Student: The target is an ArsR family transcriptional regulator from Actinomycetota. The site is mostly helical and mixes greasy side chains with charged ones, so how does a 70-residue minibinder cover the first kind without stranding the second away from water?

The target sequence is MSKVGFVLDTAAAARLLADPTRVRLLDALTAGPLRTSELAAAASMSAAAVSRHLQLLRDGDVVERLDVADDGRGRAYRLRPAALEHLADWIRSTTWSAELTAAVSHPRTRELVGRIGGFLDALTDSDVSFFERHLSEEAVLIFPGLAEPIDKRGCIQSVSSHPPYQRHQLLAEPTVQLLGTATTVITLHAEVGTAVDDHPRHTFITAVMEERDPWQLAHLQWTPAAPPDQKGITDD

The starting binder is MDKKYEEGLAAAVVMAGDFYRQGPTLEQMDEHEKFYKEKAKNEKDEEIKAMYEVLILFIKILKKIKEENQ

Tutor: We can follow that through mutations in the binder, comparing each variant with its parent, the best design so far. Structures and binding outcomes alike are computer predictions, not measurements.

Student: How does lysine 64 to leucine stack up against the parent?

Tutor: Ahead in predicted binding, so it becomes the parent. Lysine touches target Leu84, while leucine reaches Thr30 too, and the pose shifts, adding contacts elsewhere. A nonpolar side chain probably suits that patch better.

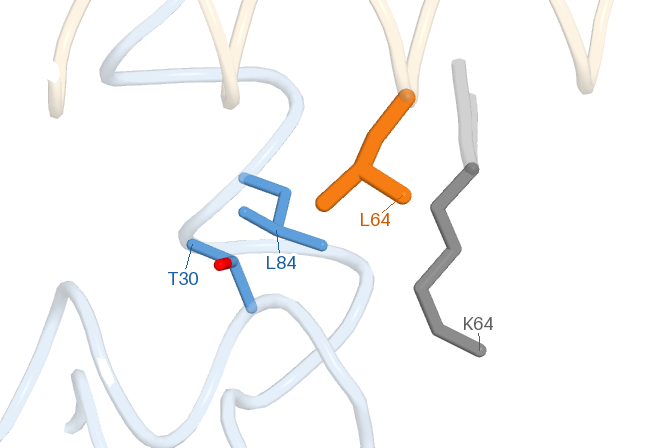
Lysine 64 to leucine, with the old side chain gray, the new one orange, and target Thr30 and Leu84 blue. Throughout, dashed lines are the polar contacts of just the one model drawn; the discussion ignores those that don't recur across predictions.

Student: Is binding diminished with valine 13 to glycine, tyrosine 36 to phenylalanine and phenylalanine 58 to leucine?

Tutor: Yes, it is predicted to fall. In a different pose, Gly13 gives up target Trp90, Ile91 and Thr94, and Leu58 trades target Leu17 and Trp90 for Ala88. Phe36 finds target Trp96 and Glu99, apparently too little compensation.

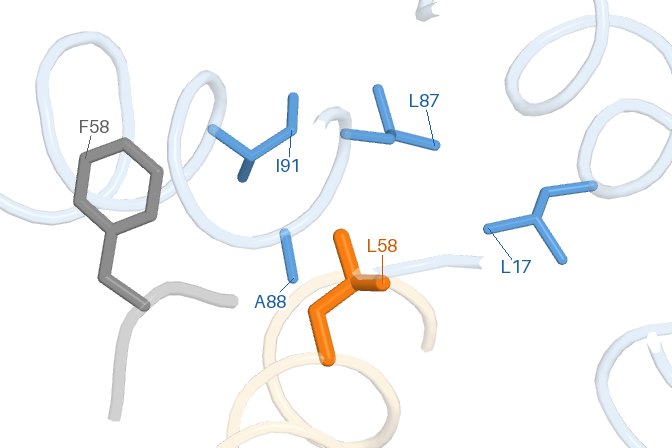
Phenylalanine 58 to leucine, with target Leu17, Leu87, Ala88 and Ile91.

Student: Does methionine 15 to asparagine weaken binding?

Tutor: No, predicted binding looks about the same, and the parent stays. The side chain exchanges target Leu178 for His106, suggesting that the methionine contact is dispensable.

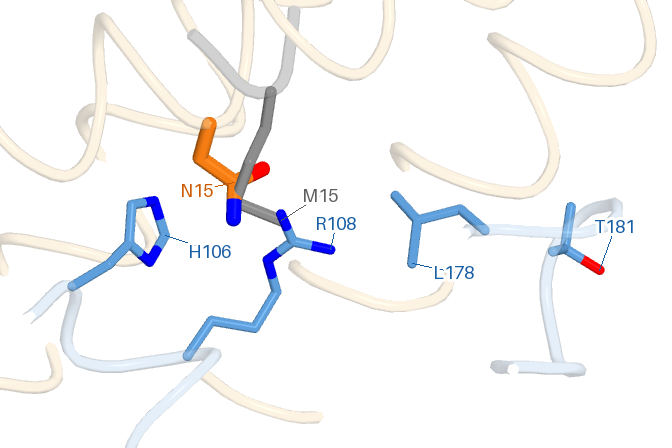
Methionine 15 to asparagine, with target His106 and Leu178.

Student: Would you expect lysine 60 to asparagine to improve, impair or maintain binding?

Tutor: Likely impair it. Asparagine still touches target Thr30, but the salt bridge to target Asp27 becomes a hydrogen bond. That acid seems to prefer a positive partner.

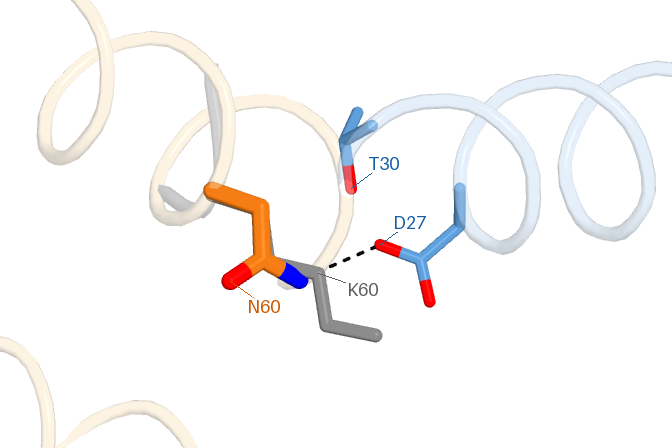
Lysine 60 to asparagine, with target Asp27 and Thr30.

Student: How do valine 13 to leucine, isoleucine 65 to valine and glutamate 68 to lysine compare with the parent?

Tutor: They come out ahead in the prediction, and all carry forward. Positions 13 and 65 keep their partners, while Lys68 replaces a like-charge encounter with target Glu85 by a salt bridge. That is a plausible cause, though no mutation is isolated here.

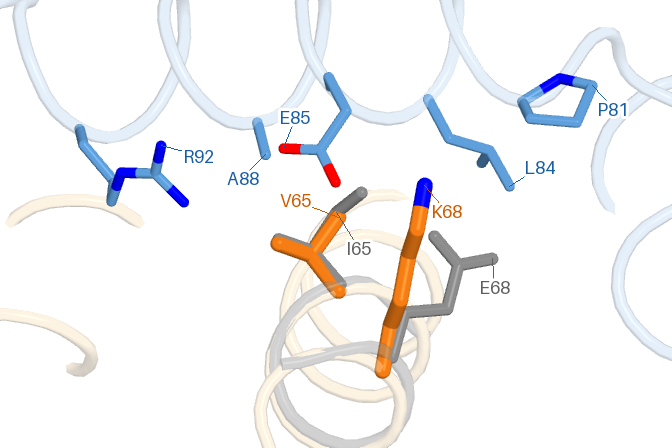
Isoleucine 65 to valine and glutamate 68 to lysine, with target Leu84, Glu85 and Ala88.

Student: Is binding diminished with isoleucine 48 to leucine?

Tutor: No, modelled binding is enhanced, and Leu48 is kept. Isoleucine has no lasting contact, whereas leucine rests against target Pro107 and Glu111, and polar contacts form elsewhere. Branching farther from the backbone may help it reach.

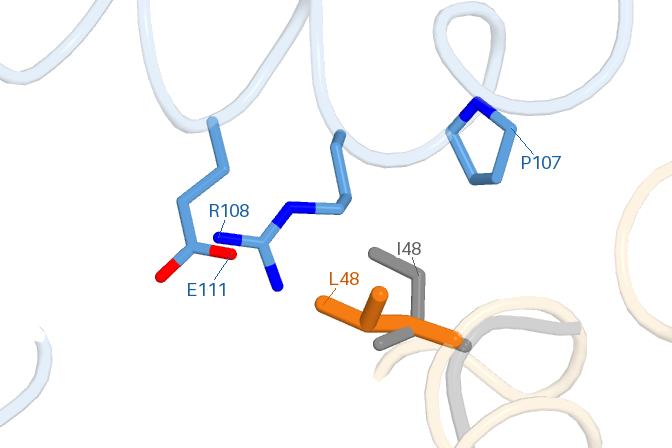
Isoleucine 48 to leucine, with target Pro107, Arg108 and Glu111.

Student: Do alanine 10 to glycine, phenylalanine 35 to glycine and isoleucine 61 to glutamine weaken binding?

Tutor: Yes, greatly, by the prediction. In the parent, Ile61 nestles among target Leu84, Leu87, Ala88 and Ile91, Phe35 meets target Glu211 and Arg212, and Ala10 only grazes the surface. The variant cannot be placed reliably, so I can only suspect helix-loosening glycines and a polar amide in a greasy patch.

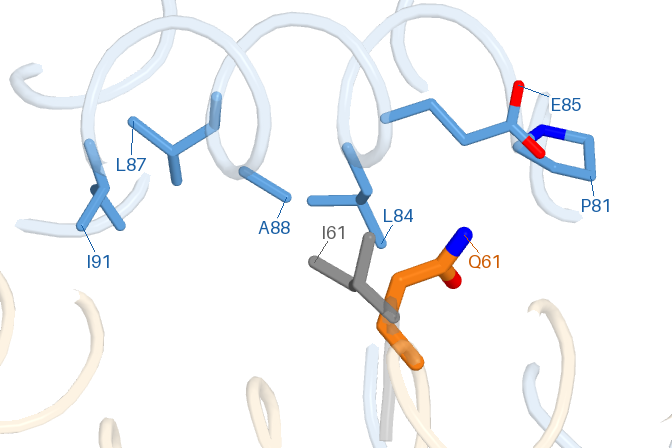
Isoleucine 61 to glutamine, with target Leu84, Leu87, Ala88 and Ile91.

Student: What is your estimate for lysine 4 to threonine, alanine 10 to histidine and methionine 51 to tryptophan?

Tutor: They are expected to impair binding. Thr4 lets go of target His106, His10 finds no partner, and position 51 moves from target Arg108 to His106 and Pro107. A lost salt bridge to target Glu211 may contribute.

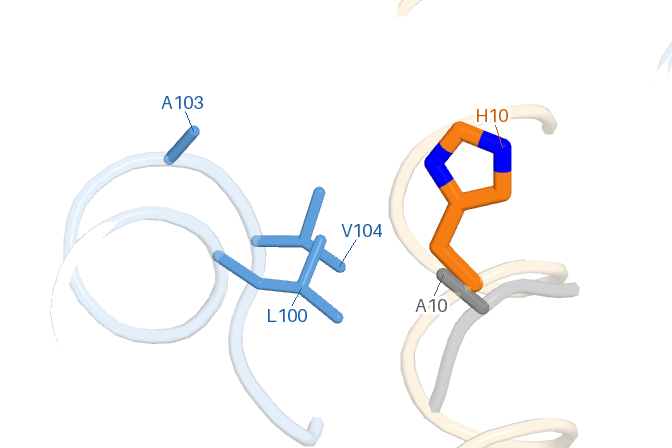
Alanine 10 to histidine, with target Leu100, Ala103 and Val104.

Student: Where do lysine 4 to methionine, tyrosine 5 to phenylalanine and leucine 64 to tyrosine stand against the parent?

Tutor: Far behind in computed binding. The pose shifts, Met4 loses target His106, and Tyr64 loses target Thr30. Phe5 keeps its packing but lacks the hydroxyl to bond with the backbone of target Leu17. Any of these could matter.

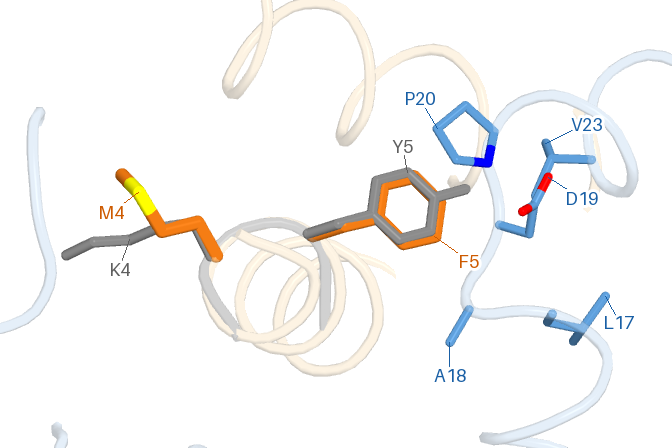
Tyrosine 5 to phenylalanine and lysine 4 to methionine, with target Leu17, Ala18, Asp19 and Pro20.

Student: Is binding diminished with leucine 48 to tyrosine, isoleucine 61 to serine and valine 65 to alanine?

Tutor: Yes, the predicted drop is large. Tyr48 leaves target Pro107 and Glu111, Ser61 retains only target Leu87, and Ala65 merely brushes the surface. The smaller residues probably leave the patch around target Leu84 poorly covered.

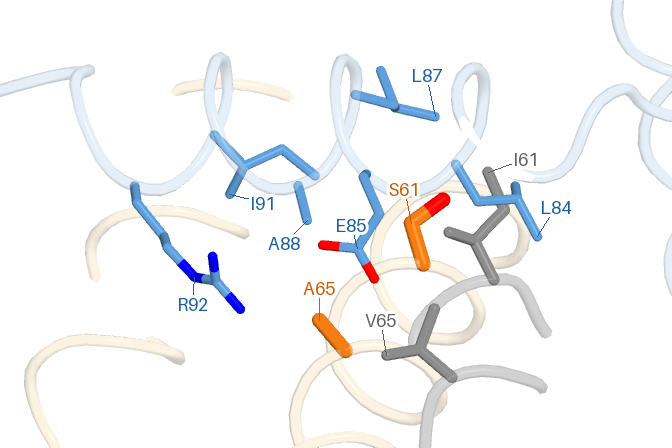
Isoleucine 61 to serine and valine 65 to alanine, with target Leu84, Leu87, Ala88 and Ile91.

Student: Do tyrosine 20 to lysine, histidine 32 to glycine and aspartate 45 to asparagine weaken binding?

Tutor: Yes, modelled binding is much weaker. Position 20 loses target Arg92, which lysine may repel, and position 32 loses its hydrogen bond and packing with target Thr181. Loop position 45 has no steady contact either way.

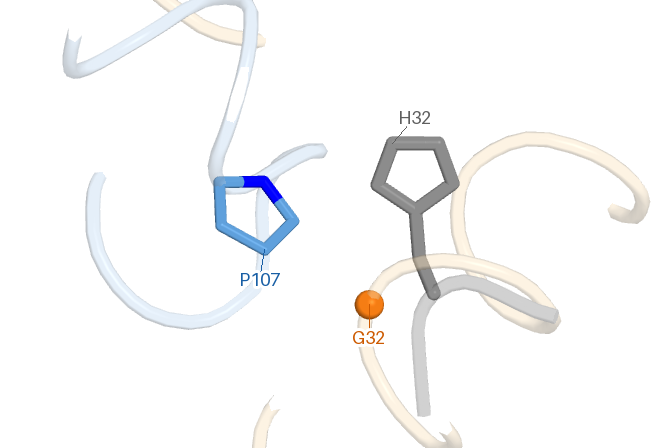
Histidine 32 to glycine, with target Pro107.

Student: Should methionine 15 to valine, valine 54 to isoleucine and leucine 64 to asparagine improve, impair or maintain binding?

Tutor: Impair it, the prediction says. As the pose shifts, position 15 swaps target Leu178 for a backbone hydrogen bond to Gln221, and Ile54 stays on target Val23. Asn64 loses target Thr30, consistent with leucine fitting better there.

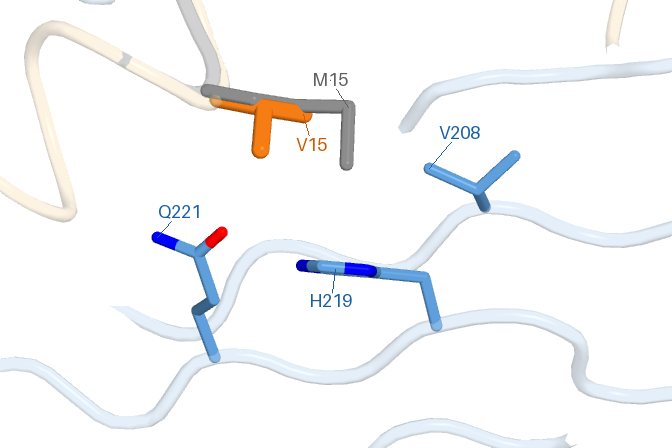
Methionine 15 to valine, with target Val208, His219 and Gln221.

Student: How do glutamate 7 to methionine, leucine 13 to tyrosine and glutamate 47 to phenylalanine stack up?

Tutor: Roughly level in predicted binding, so the parent stays. Tyr13 keeps leucine's partners, hydrogen bonds to target Trp90 and reaches Leu100, while Phe47 meets target Arg108. Met7 loses target His106, and losses elsewhere may help cancel the gains.

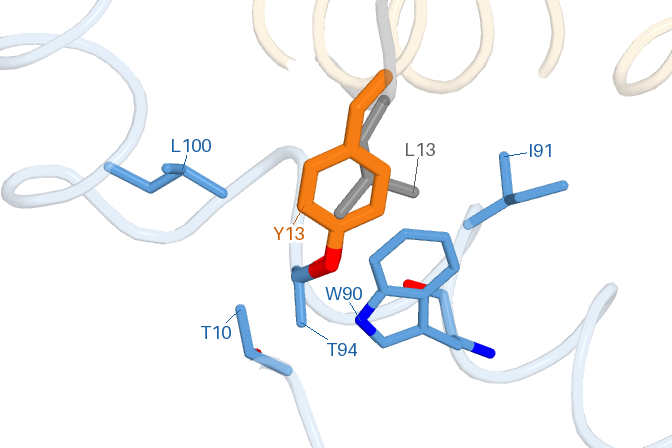
Leucine 13 to tyrosine, with target Trp90, Ile91, Thr94 and Leu100.

Student: Is binding diminished with glutamate 7 to glycine, alanine 11 to glycine and leucine 57 to isoleucine?

Tutor: Yes, computed binding falls sharply. Gly7 loses target His106, Gly11 scarcely reaches target Val104, and Ile57 keeps target Asp27 but not Val23 or Leu26. Lost hydrophobic contact and a floppier first helix are both plausible causes.

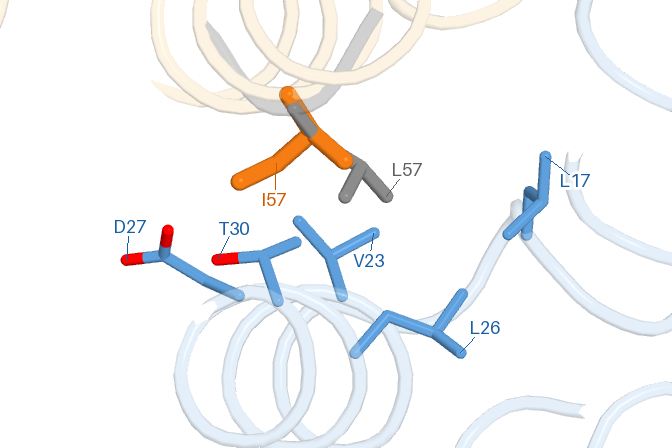
Leucine 57 to isoleucine, with target Val23, Leu26 and Asp27.

Student: Do histidine 32 to threonine, phenylalanine 58 to tryptophan and lysine 60 to arginine weaken binding?

Tutor: Yes, by a wide predicted margin. Thr32 loses target Thr181, while Arg60 preserves the salt bridge to target Asp27. Trp58 adds target Leu87, but its bulk may drive the accompanying shift in pose.

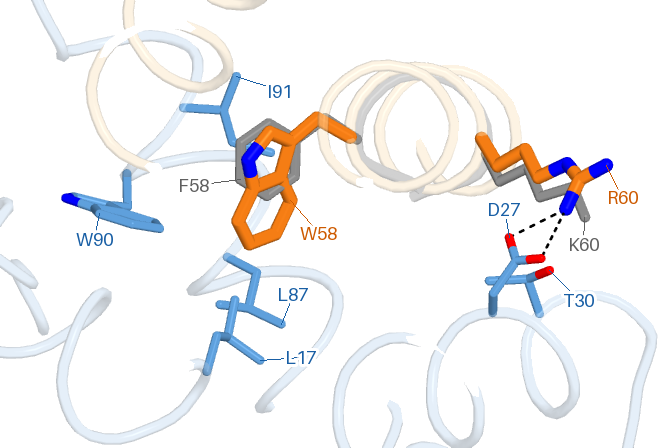
Phenylalanine 58 to tryptophan and lysine 60 to arginine, with target Leu17, Asp27, Leu87 and Trp90.

Student: What would you estimate for leucine 13 to isoleucine?

Tutor: It is expected to impair binding severely. Isoleucine keeps target Trp90 and Thr94 but loses Ile91, and the shifted binder sheds contacts with target Gly180 and Thr181. Shape seems decisive, though branching near the backbone cannot be the whole explanation, since valine here does reach target Ile91.

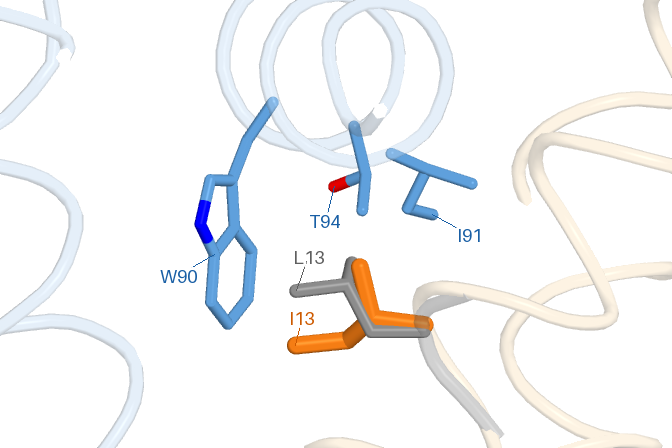
Leucine 13 to isoleucine, with target Trp90, Ile91 and Thr94.

Student: How do alanine 11 to lysine, histidine 32 to tyrosine and phenylalanine 35 to leucine compare with the parent?

Tutor: They trail it in modelled binding. The pose shifts, and position 11 loses target Val104, position 32 target Thr181, and position 35 target Glu211 and Arg212. None finds a replacement, which probably explains the decline.

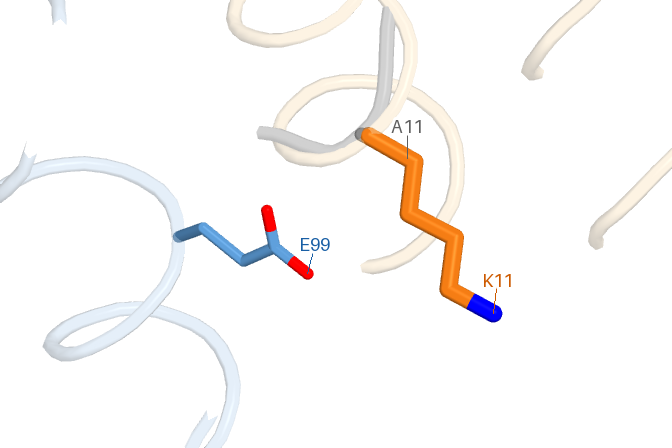
Alanine 11 to lysine, with target Glu99.

Student: Is binding diminished with tyrosine 36 to glutamine, glutamate 47 to methionine and alanine 50 to phenylalanine?

Tutor: No, predicted binding is enhanced, and all are kept. Where Ala50 has no steady contact, Phe50 lies across target Ala18, Asp19, Pro20 and Val23. Met47 firms up a glancing contact with target Pro107, while Gln36 loses a hydrogen bond to the backbone of target Thr181. The added packing plausibly outweighs that loss, though the credit cannot be divided.

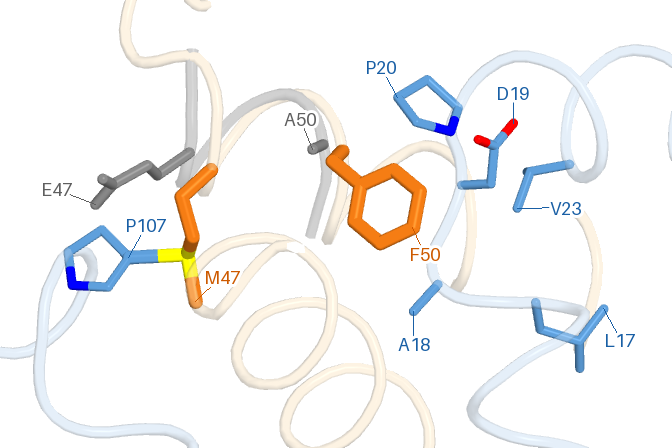
Alanine 50 to phenylalanine and glutamate 47 to methionine, with target Ala18, Pro20, Val23 and Pro107.

Student: Which design is best overall?

Tutor: That variant, which has a confidently modelled interface and is predicted to bind far better than the start. It carries Leu13, Gln36, Met47, Leu48, Phe50, Leu64, Val65 and Lys68.

Its sequence is MDKKYEEGLAAALVMAGDFYRQGPTLEQMDEHEKFQKEKAKNEKDEMLKFMYEVLILFIKILKLVKEKNQ

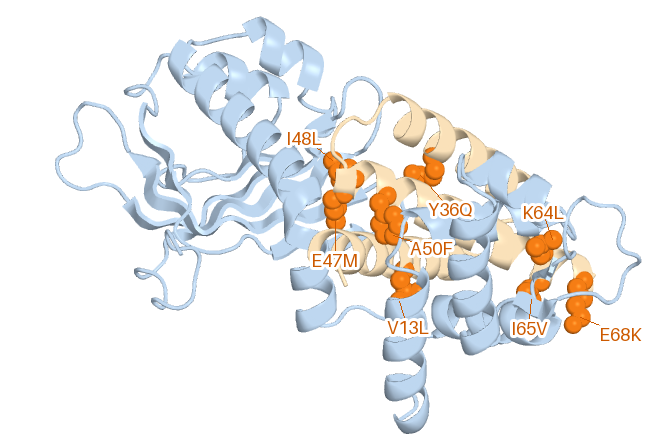
The final complex, with the target pale blue, the binder pale orange, and side chains that differ from the start as orange spheres.

Student: So what does this target want from a binder?

Tutor: The predictions favor a closely fitted hydrophobic face on the binder's first and third helices. That means Leu13 against target Trp90 and Ile91, Leu57 on target Leu26, Phe58 on target Leu17 and Ile91, and Ile61, Leu64 and Val65 around target Leu84. Phe50 and Met47 extend the face to target Pro20 and Pro107. Leucine is also favored at 48, although its contacts do not persist in the final model.

At the edges, they favor lysines at 60 and 68 opposite target Asp27 and Glu85, and keeping His32 beside target Thr181. They disfavor isoleucine at 13 and asparagine at 60. Judging only from combined mutations, they also argue against glycines in the helices, polar residues at 61, and giving up leucine at 64.